# A nanobody against a syntaxin-22-like protein

The target is a syntaxin-22-like protein from Petrosaviidae, possibly a single domain of it.

Target sequence: MSFQDLQSGGGGGGGGGGGGRRDPSQELASGIFRITTAVNTFQRLVNTIGTPKDTPDLRERLHKTRQHIGQLVKDTSAKLKQESENNQNTKVSVSKKIADAKLLKDFEAILKEFQKAQRLAAERETAYAPLENKE

Starting nanobody, numbered sequentially rather than by an antibody scheme: EVQLVESGGGLVQAGGSLRLSCAASGSIDFIFEMGWYRQAPGKQRVVVASIIGRSFIDYSNSVKGRFTISRDNAKNTVYLQMNSLKPEDTAVYYCWLRTGLRTNYWGQGTQVTVSS

A model of the two together, with the target as the first chain:
């Protein structure tokens, strides 16, 4: 699954030598990947609450992962705000506009998954205490 | 193609409250993010609060605990409840939304004046 604009925008002459242009699509895709990875980890930790592996160490990992995801979202959103302000009038092809819109929808989708996981975490944290307080 | 209409600004005494609202209309397929910026006299426009989806919210430090952003996606409307207002909050407040990586829309702004 390739972005046609990455090929056309990345043409060798102008961009390769000293171009500091960061493609907002690449920044967003990288951010979504990191967030998705962390949300997957968070979901596994949430599903471990209430099992024999539900220890204080697991609860600490859960809290740190939640904080990490929050920071990743803030960092990604801040970069999008900066790039939007700097590049608002940049013309792009129709296919790149469609691909960029898909990336934003993917970002919103992973944030919804994170919200769902957080609600489940709160529910399970209320229902269960960690099992290995003596270790 | 997208129009933003702000309302709710005005003059208020320090310690008072105002509620801003902003409705988006026009050809709108998808609104990723909505928010509020403000511009005080002689200063640059800065973010006050933003919201992605229904509840992924970011506030500037100067307004945390006093301002609350919310969003009604069915009406394409964003709100800013401003409590415990200070003279430092005096600014033109702009509604803003993002529909693409390079596609933003700005409202015309609404004046908020907080007298001491």

All structures here are computer models, and every effect on binding is predicted from them rather than measured.

## CDR3 and CDR1 against the target helices

The first mutant changes R to F at position 98, in CDR3. Against the target, this form is predicted to perform worse than its parent, the starting nanobody. R98 packs against target L80 and donates hydrogen bonds to the L80 backbone and to S84. With phenylalanine, no reliable binding pose emerges. A ring can supply nonpolar surface but cannot replace those hydrogen bonds, which suggests that the polar tip of arginine matters here.

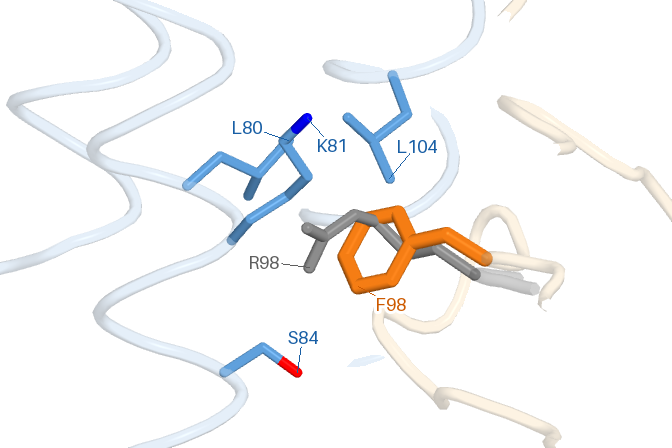
R to F at binder position 98 near target L80, K81 and S84, with the old side chain in gray, the new one in orange and target residues in blue. In every panel, a dashed line is a polar contact in that particular model; some don't hold up in repeat predictions, and the text doesn't count them.

Carrying F to L at position 32, in CDR1, the binder is expected to attach less firmly. F32 lies against target L104, F107 and E108, whereas the leucine mutant cannot be placed with confidence. Both side chains are hydrophobic, so the difference probably lies in size and shape: a broad, flat ring may cover this stretch of helix better than a short branch does.

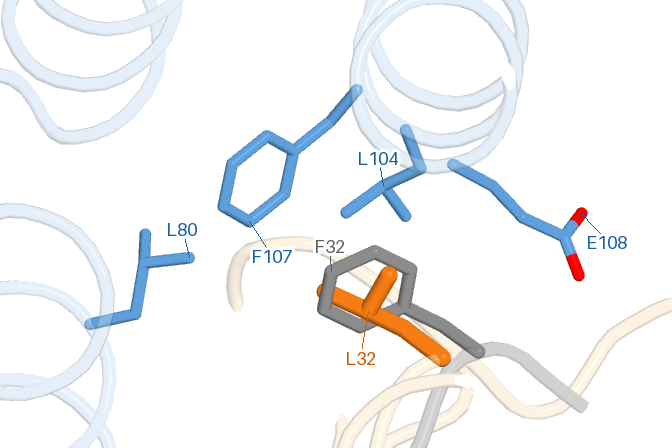
F to L at binder position 32, with target L104, F107 and E108.

The next substitution modeled is E to S at position 33, and it appears to impair binding. In the parent, this CDR1 glutamate forms a salt bridge with target K81. Serine is shorter and uncharged, and the mutant has no dependable pose. The likely cost is the lost charge pair. The starting nanobody remains the parent.

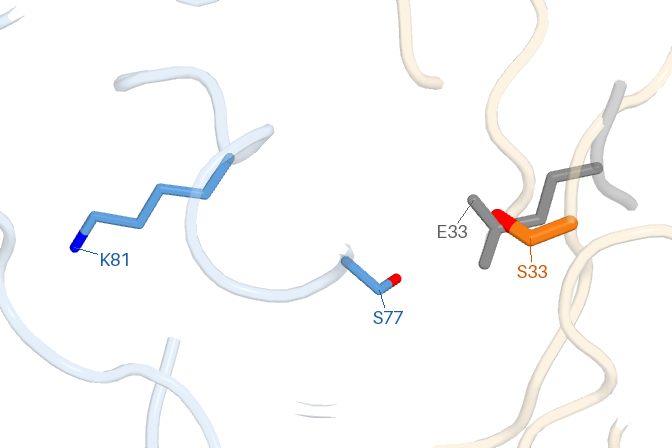
E to S at binder position 33, with target S77 and K81.

## CDR2 and the patch around target L111

When it comes to F to W at position 56, in CDR2, predicted binding gets better. F56 packs against target V73, L111 and F114. Tryptophan keeps all three and also reaches Q115, so its larger ring system plausibly covers more of this mostly hydrophobic patch. Elsewhere, binder F30 loses contact with target E108, while binder R102 leaves target V92 and approaches the similarly charged R21. The mutant comes out ahead despite these changes, and W56 is carried forward in the new parent.

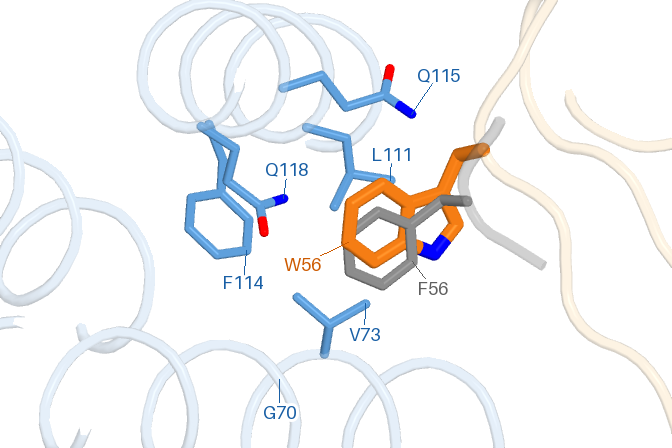
F to W at binder position 56, with target V73, L111, F114 and Q115.

## The end of CDR3 and the target loop

The mutant with T to F at position 103 is predicted to perform worse than the parent. T103 only grazes N89, in a target loop, and phenylalanine makes similarly faint contact with S84, Q88 and T90. The binder as a whole shifts. Its E33 gives up the salt bridge with target K81 for a hydrogen bond to S77, and its F30 and F32 lose contact with K105 and E108, respectively. Binder I52 gains packing against target F107, and R98 against K81, but apparently not enough to compensate. A bulky group at the edge seems to disturb interactions well beyond its own neighborhood.

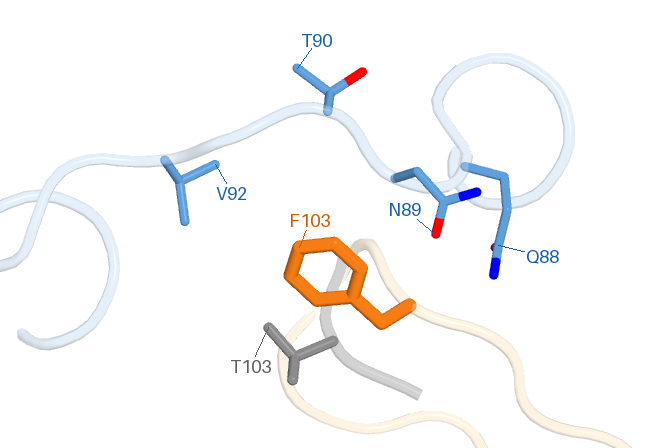
T to F at binder position 103, with target Q88, N89 and T90.

With N to S at position 104, the binder should attach about as firmly as the parent, according to the model. The asparagine packs against target S84 and makes a backbone hydrogen bond with N89. Serine hydrogen-bonds to S84 and makes backbone hydrogen bonds with both Q88 and N89. Either small polar residue seems to suit this polar surface, and the parent keeps its asparagine.

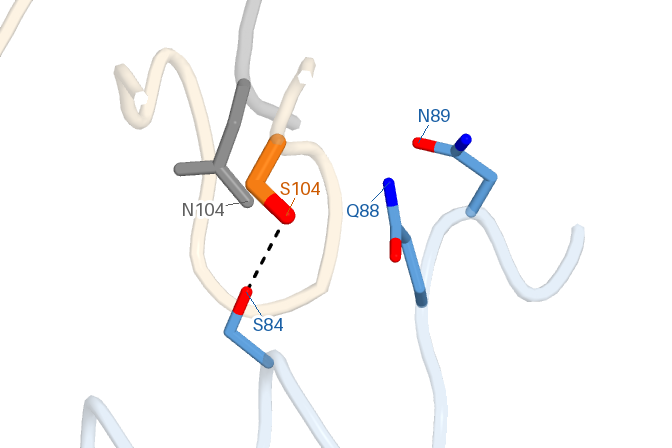
N to S at binder position 104, with target S84, Q88 and N89.

## The nonpolar side chains of CDR2

Modeling W to L at position 56 indicates that binding is severely impaired. The parent's tryptophan spans target V73, L111, F114 and Q115, but the leucine mutant finds no convincing pose. Leucine retains hydrophobicity while giving up much of the surface area, and it is probably too small to bridge these residues.

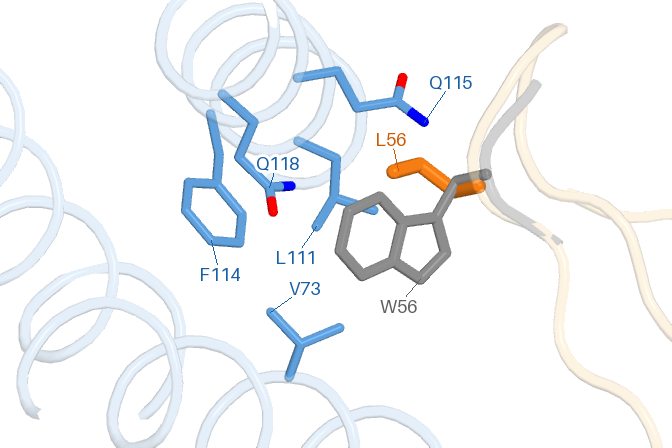
W to L at binder position 56, overlaid on the parent's pose, with target V73, L111, F114 and Q115.

As for I to Q at position 52, predicted binding gets much worse. I52 packs against target E108 and L111, close to the patch that W56 covers. With glutamine, the model cannot settle on a pose. An amide placed against a leucine would have to shed water without finding a hydrogen-bond partner in that side chain, a plausible reason for the loss.

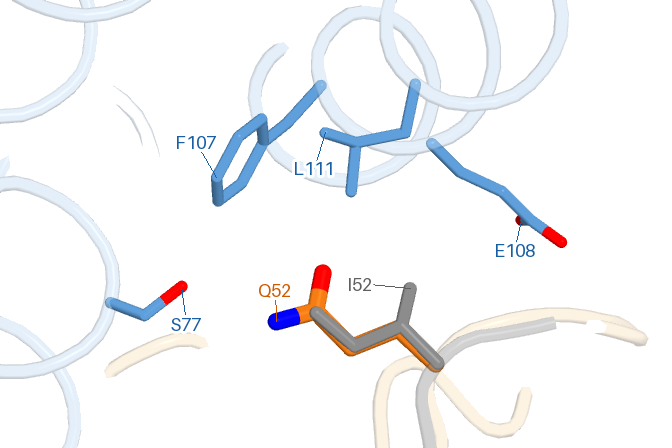
I to Q at binder position 52, overlaid on the parent's pose, with target F107, E108 and L111.

## Charged and flexible side chains in CDR3 and CDR2

The form with R to K at position 102, in CDR3, is predicted to perform far worse than the parent. Here R102 packs against target P24 and T90, forms a salt bridge with E83 and shares a backbone-to-backbone hydrogen bond with N89, although it also lies near the positive R21. The lysine mutant yields no trustworthy pose. Lysine could in principle keep both the salt bridge and the backbone bond, so the contacts do not explain the size of the drop. Conserving charge does not guarantee a neutral outcome.

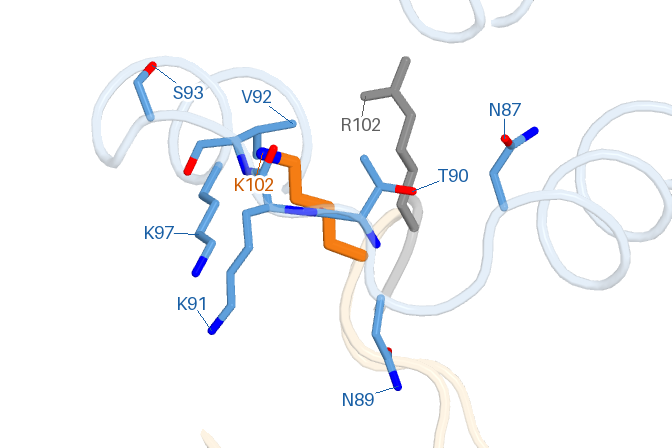
R to K at binder position 102, overlaid on the parent's pose, with target N87, N89, T90 and V92.

Carrying W to M at position 56, the binder is expected to attach much less firmly. The tryptophan's packing against target V73, L111, F114 and Q115 gives way to an uncertain pose. Methionine is long and nonpolar, but also narrow and flexible. Taken together, the four residues compared here suggest a need for a broad aromatic surface: tryptophan leads phenylalanine, and both nonaromatic replacements fall far behind tryptophan.

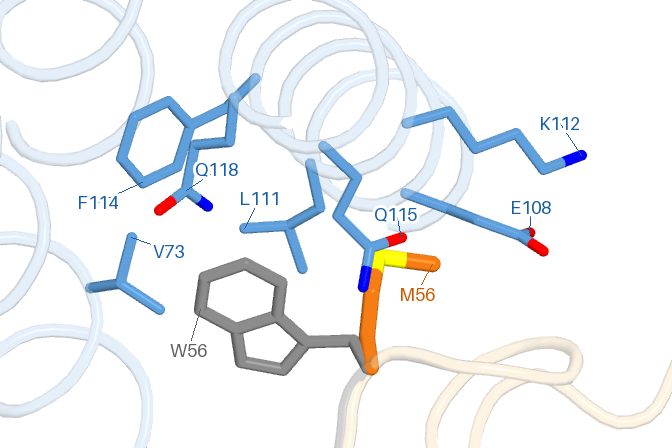
W to M at binder position 56, overlaid on the parent's pose, with target V73, L111, F114 and Q115.

The substitution modeled next is S to K at position 55, in CDR2, and it appears to weaken binding. S55 holds target Q115 through both a side-chain and a backbone hydrogen bond. Lysine makes neither and only brushes Q115. A long, charged side chain seems poorly suited to this close polar contact. The parent still differs from the start only by W56.

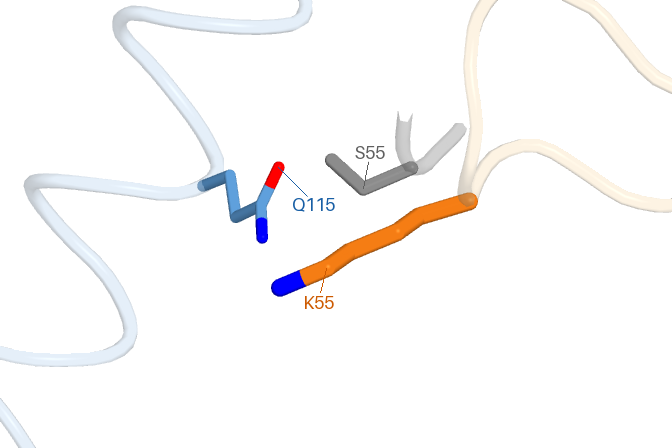
S to K at binder position 55, with target Q115.

## The tip of CDR3

When it comes to L to I at position 101, predicted binding improves. The leucine packs against target P24, S25, L28 and D100. Isoleucine keeps these contacts and adds target L103 and L104. The two residues are isomers, so the gain probably reflects shape, with branching nearer the backbone fitting better between the target helices. Elsewhere, binder W96 gains a hydrogen bond to target S84, and binder R102 moves away from R21 while losing its backbone bond with N89. These changes may also contribute. I101 joins W56 in the new parent.

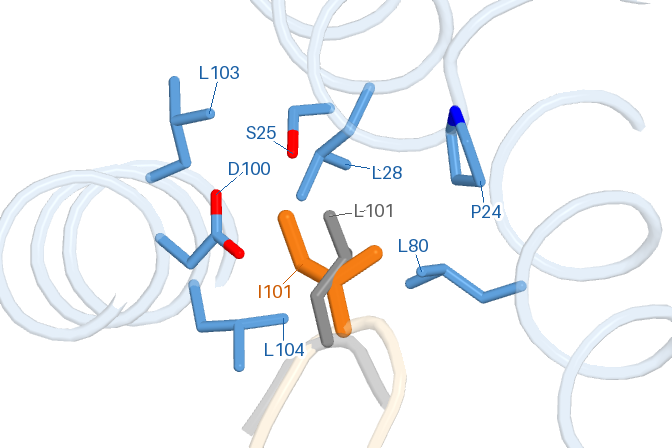
L to I at binder position 101, with target P24, S25, L28, D100, L103 and L104.

Against the target, the mutant with I to N at position 101 is predicted to perform far worse than this parent. Isoleucine's neighbors include three target leucines, L28, L103 and L104, and with asparagine no reliable pose is found. Asparagine is not very different in size, so the likely problem is its polar amide in a largely nonpolar site.

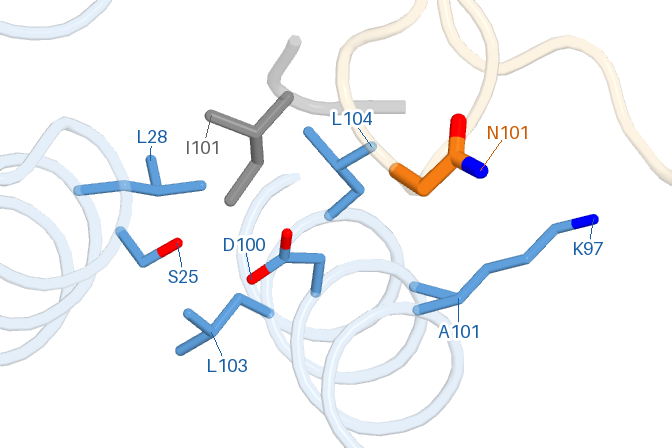
I to N at binder position 101, overlaid on the parent's pose, with target L28, D100, L103 and L104.

## Polar side chains in CDR2

With I to N at position 52, the binder is expected to attach far less firmly. The isoleucine's packing against target E108 and L111 disappears, and asparagine makes no consistent contact in its place. Binder W56 also loses target Q115, and binder R102 loses T90. Amides of two different lengths have now fared badly here, which supports the inference that position 52 needs a nonpolar side chain.

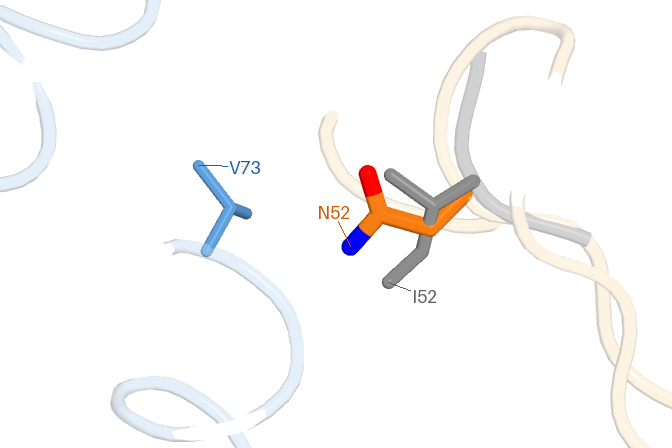
I to N at binder position 52, with the parent overlaid on the mutant's pose and target V73 drawn.

In the model, S to N at position 55 appears to leave binding essentially unaffected. Serine's side-chain hydrogen bond to target Q115 is absent from the mutant, but asparagine engages the same residue through a backbone hydrogen bond. Unlike lysine, it stays bonded to Q115, which may explain why it is tolerated. S55 is retained.

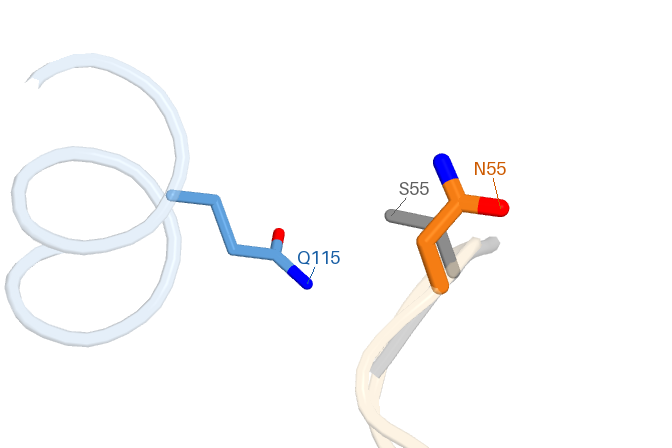
S to N at binder position 55, with target Q115.

## The margins of the interface in CDR1 and CDR3

For F to L at position 30, in CDR1, predicted binding stays about where it was. F30 packs against target L104 and K105, whereas leucine packs against target A101 and L104. One contact is exchanged for another, and L104 remains covered. Position 30 thus seems less dependent on a ring than position 32. The parent is unchanged.

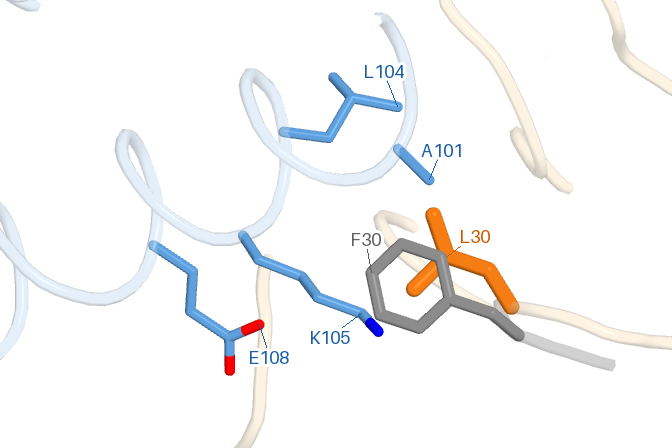
F to L at binder position 30, with target A101, L104 and K105.

The form with F to Y at position 30 is predicted to perform better than the parent. Tyrosine preserves the packing against target L104 and K105 and adds a hydrogen bond to E108. Its hydroxyl is the only chemical difference from phenylalanine and is a good donor to a carboxylate, so the new bond is the probable source of the gain. Y30 is carried forward with W56 and I101.

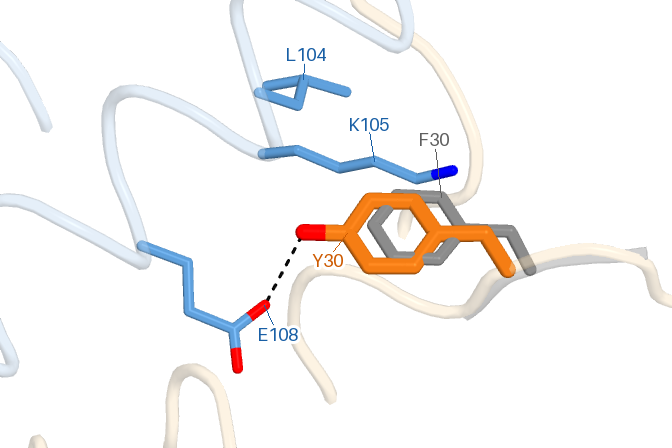
F to Y at binder position 30, with target L104, K105 and E108.

Carrying R to N at position 102, the binder is expected to attach with about equal firmness. In this parent, R102 packs against target P24 and T90 and lies near the similarly charged K96. Asparagine makes only light contact with these three and with E83, N87, N89 and D100. Lost packing may be offset by relief of charge repulsion. A positive charge is apparently dispensable here, and the poor prediction for lysine in an earlier parent remains unexplained. R102 is retained.

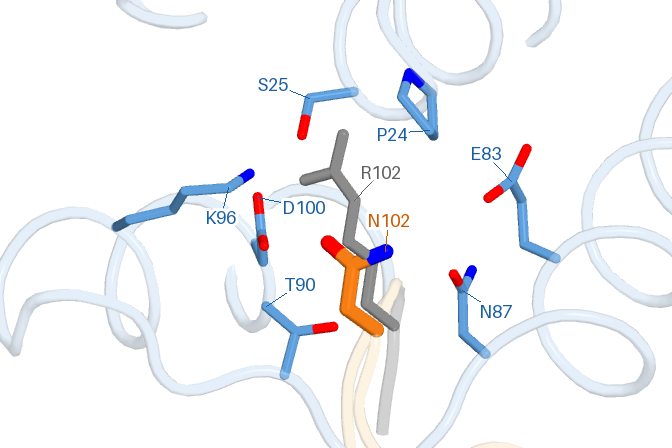
R to N at binder position 102, with target P24, E83, T90, K96 and D100.

## The assembled interface

The best design overall combines F to Y at position 30, F to W at position 56 and L to I at position 101. It is predicted to bind far better than the starting nanobody, and its interface is modeled with confidence.

Final sequence: EVQLVESGGGLVQAGGSLRLSCAASGSIDYIFEMGWYRQAPGKQRVVVASIIGRSWIDYSNSVKGRFTISRDNAKNTVYLQMNSLKPEDTAVYYCWLRTGIRTNYWGQGTQVTVSS

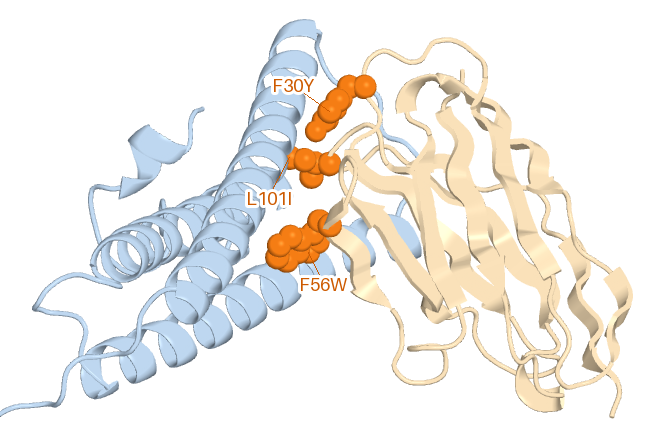
The final complex, with the target in pale blue, the binder in pale orange and the side chains that differ from the start as orange spheres.

The predictions favor closely fitted nonpolar side chains against the target helices. Binder position 56 does best with tryptophan over target V73, L111, F114 and Q115, supported by isoleucine at position 52 against L111. Position 32 prefers its aromatic ring against target L104 and F107. Position 101 favors isoleucine among target P24, L28, L80 and L104.

Around this packing, the models favor well-matched polar partners: binder Y30 for target E108, E33 for K81, R98 for the L80 backbone and S84, and serine or asparagine at position 55 for Q115. Binder positions 102 and 104 allow some latitude, accepting asparagine and serine, respectively.

The predictions argue against amides at binder positions 52 and 101, nonaromatic replacements at 32 and 56, and removal of the charged groups at 33 and 98. They also disfavor lysine at 55 or 102, and a bulky ring at 103 beside the target's polar loop.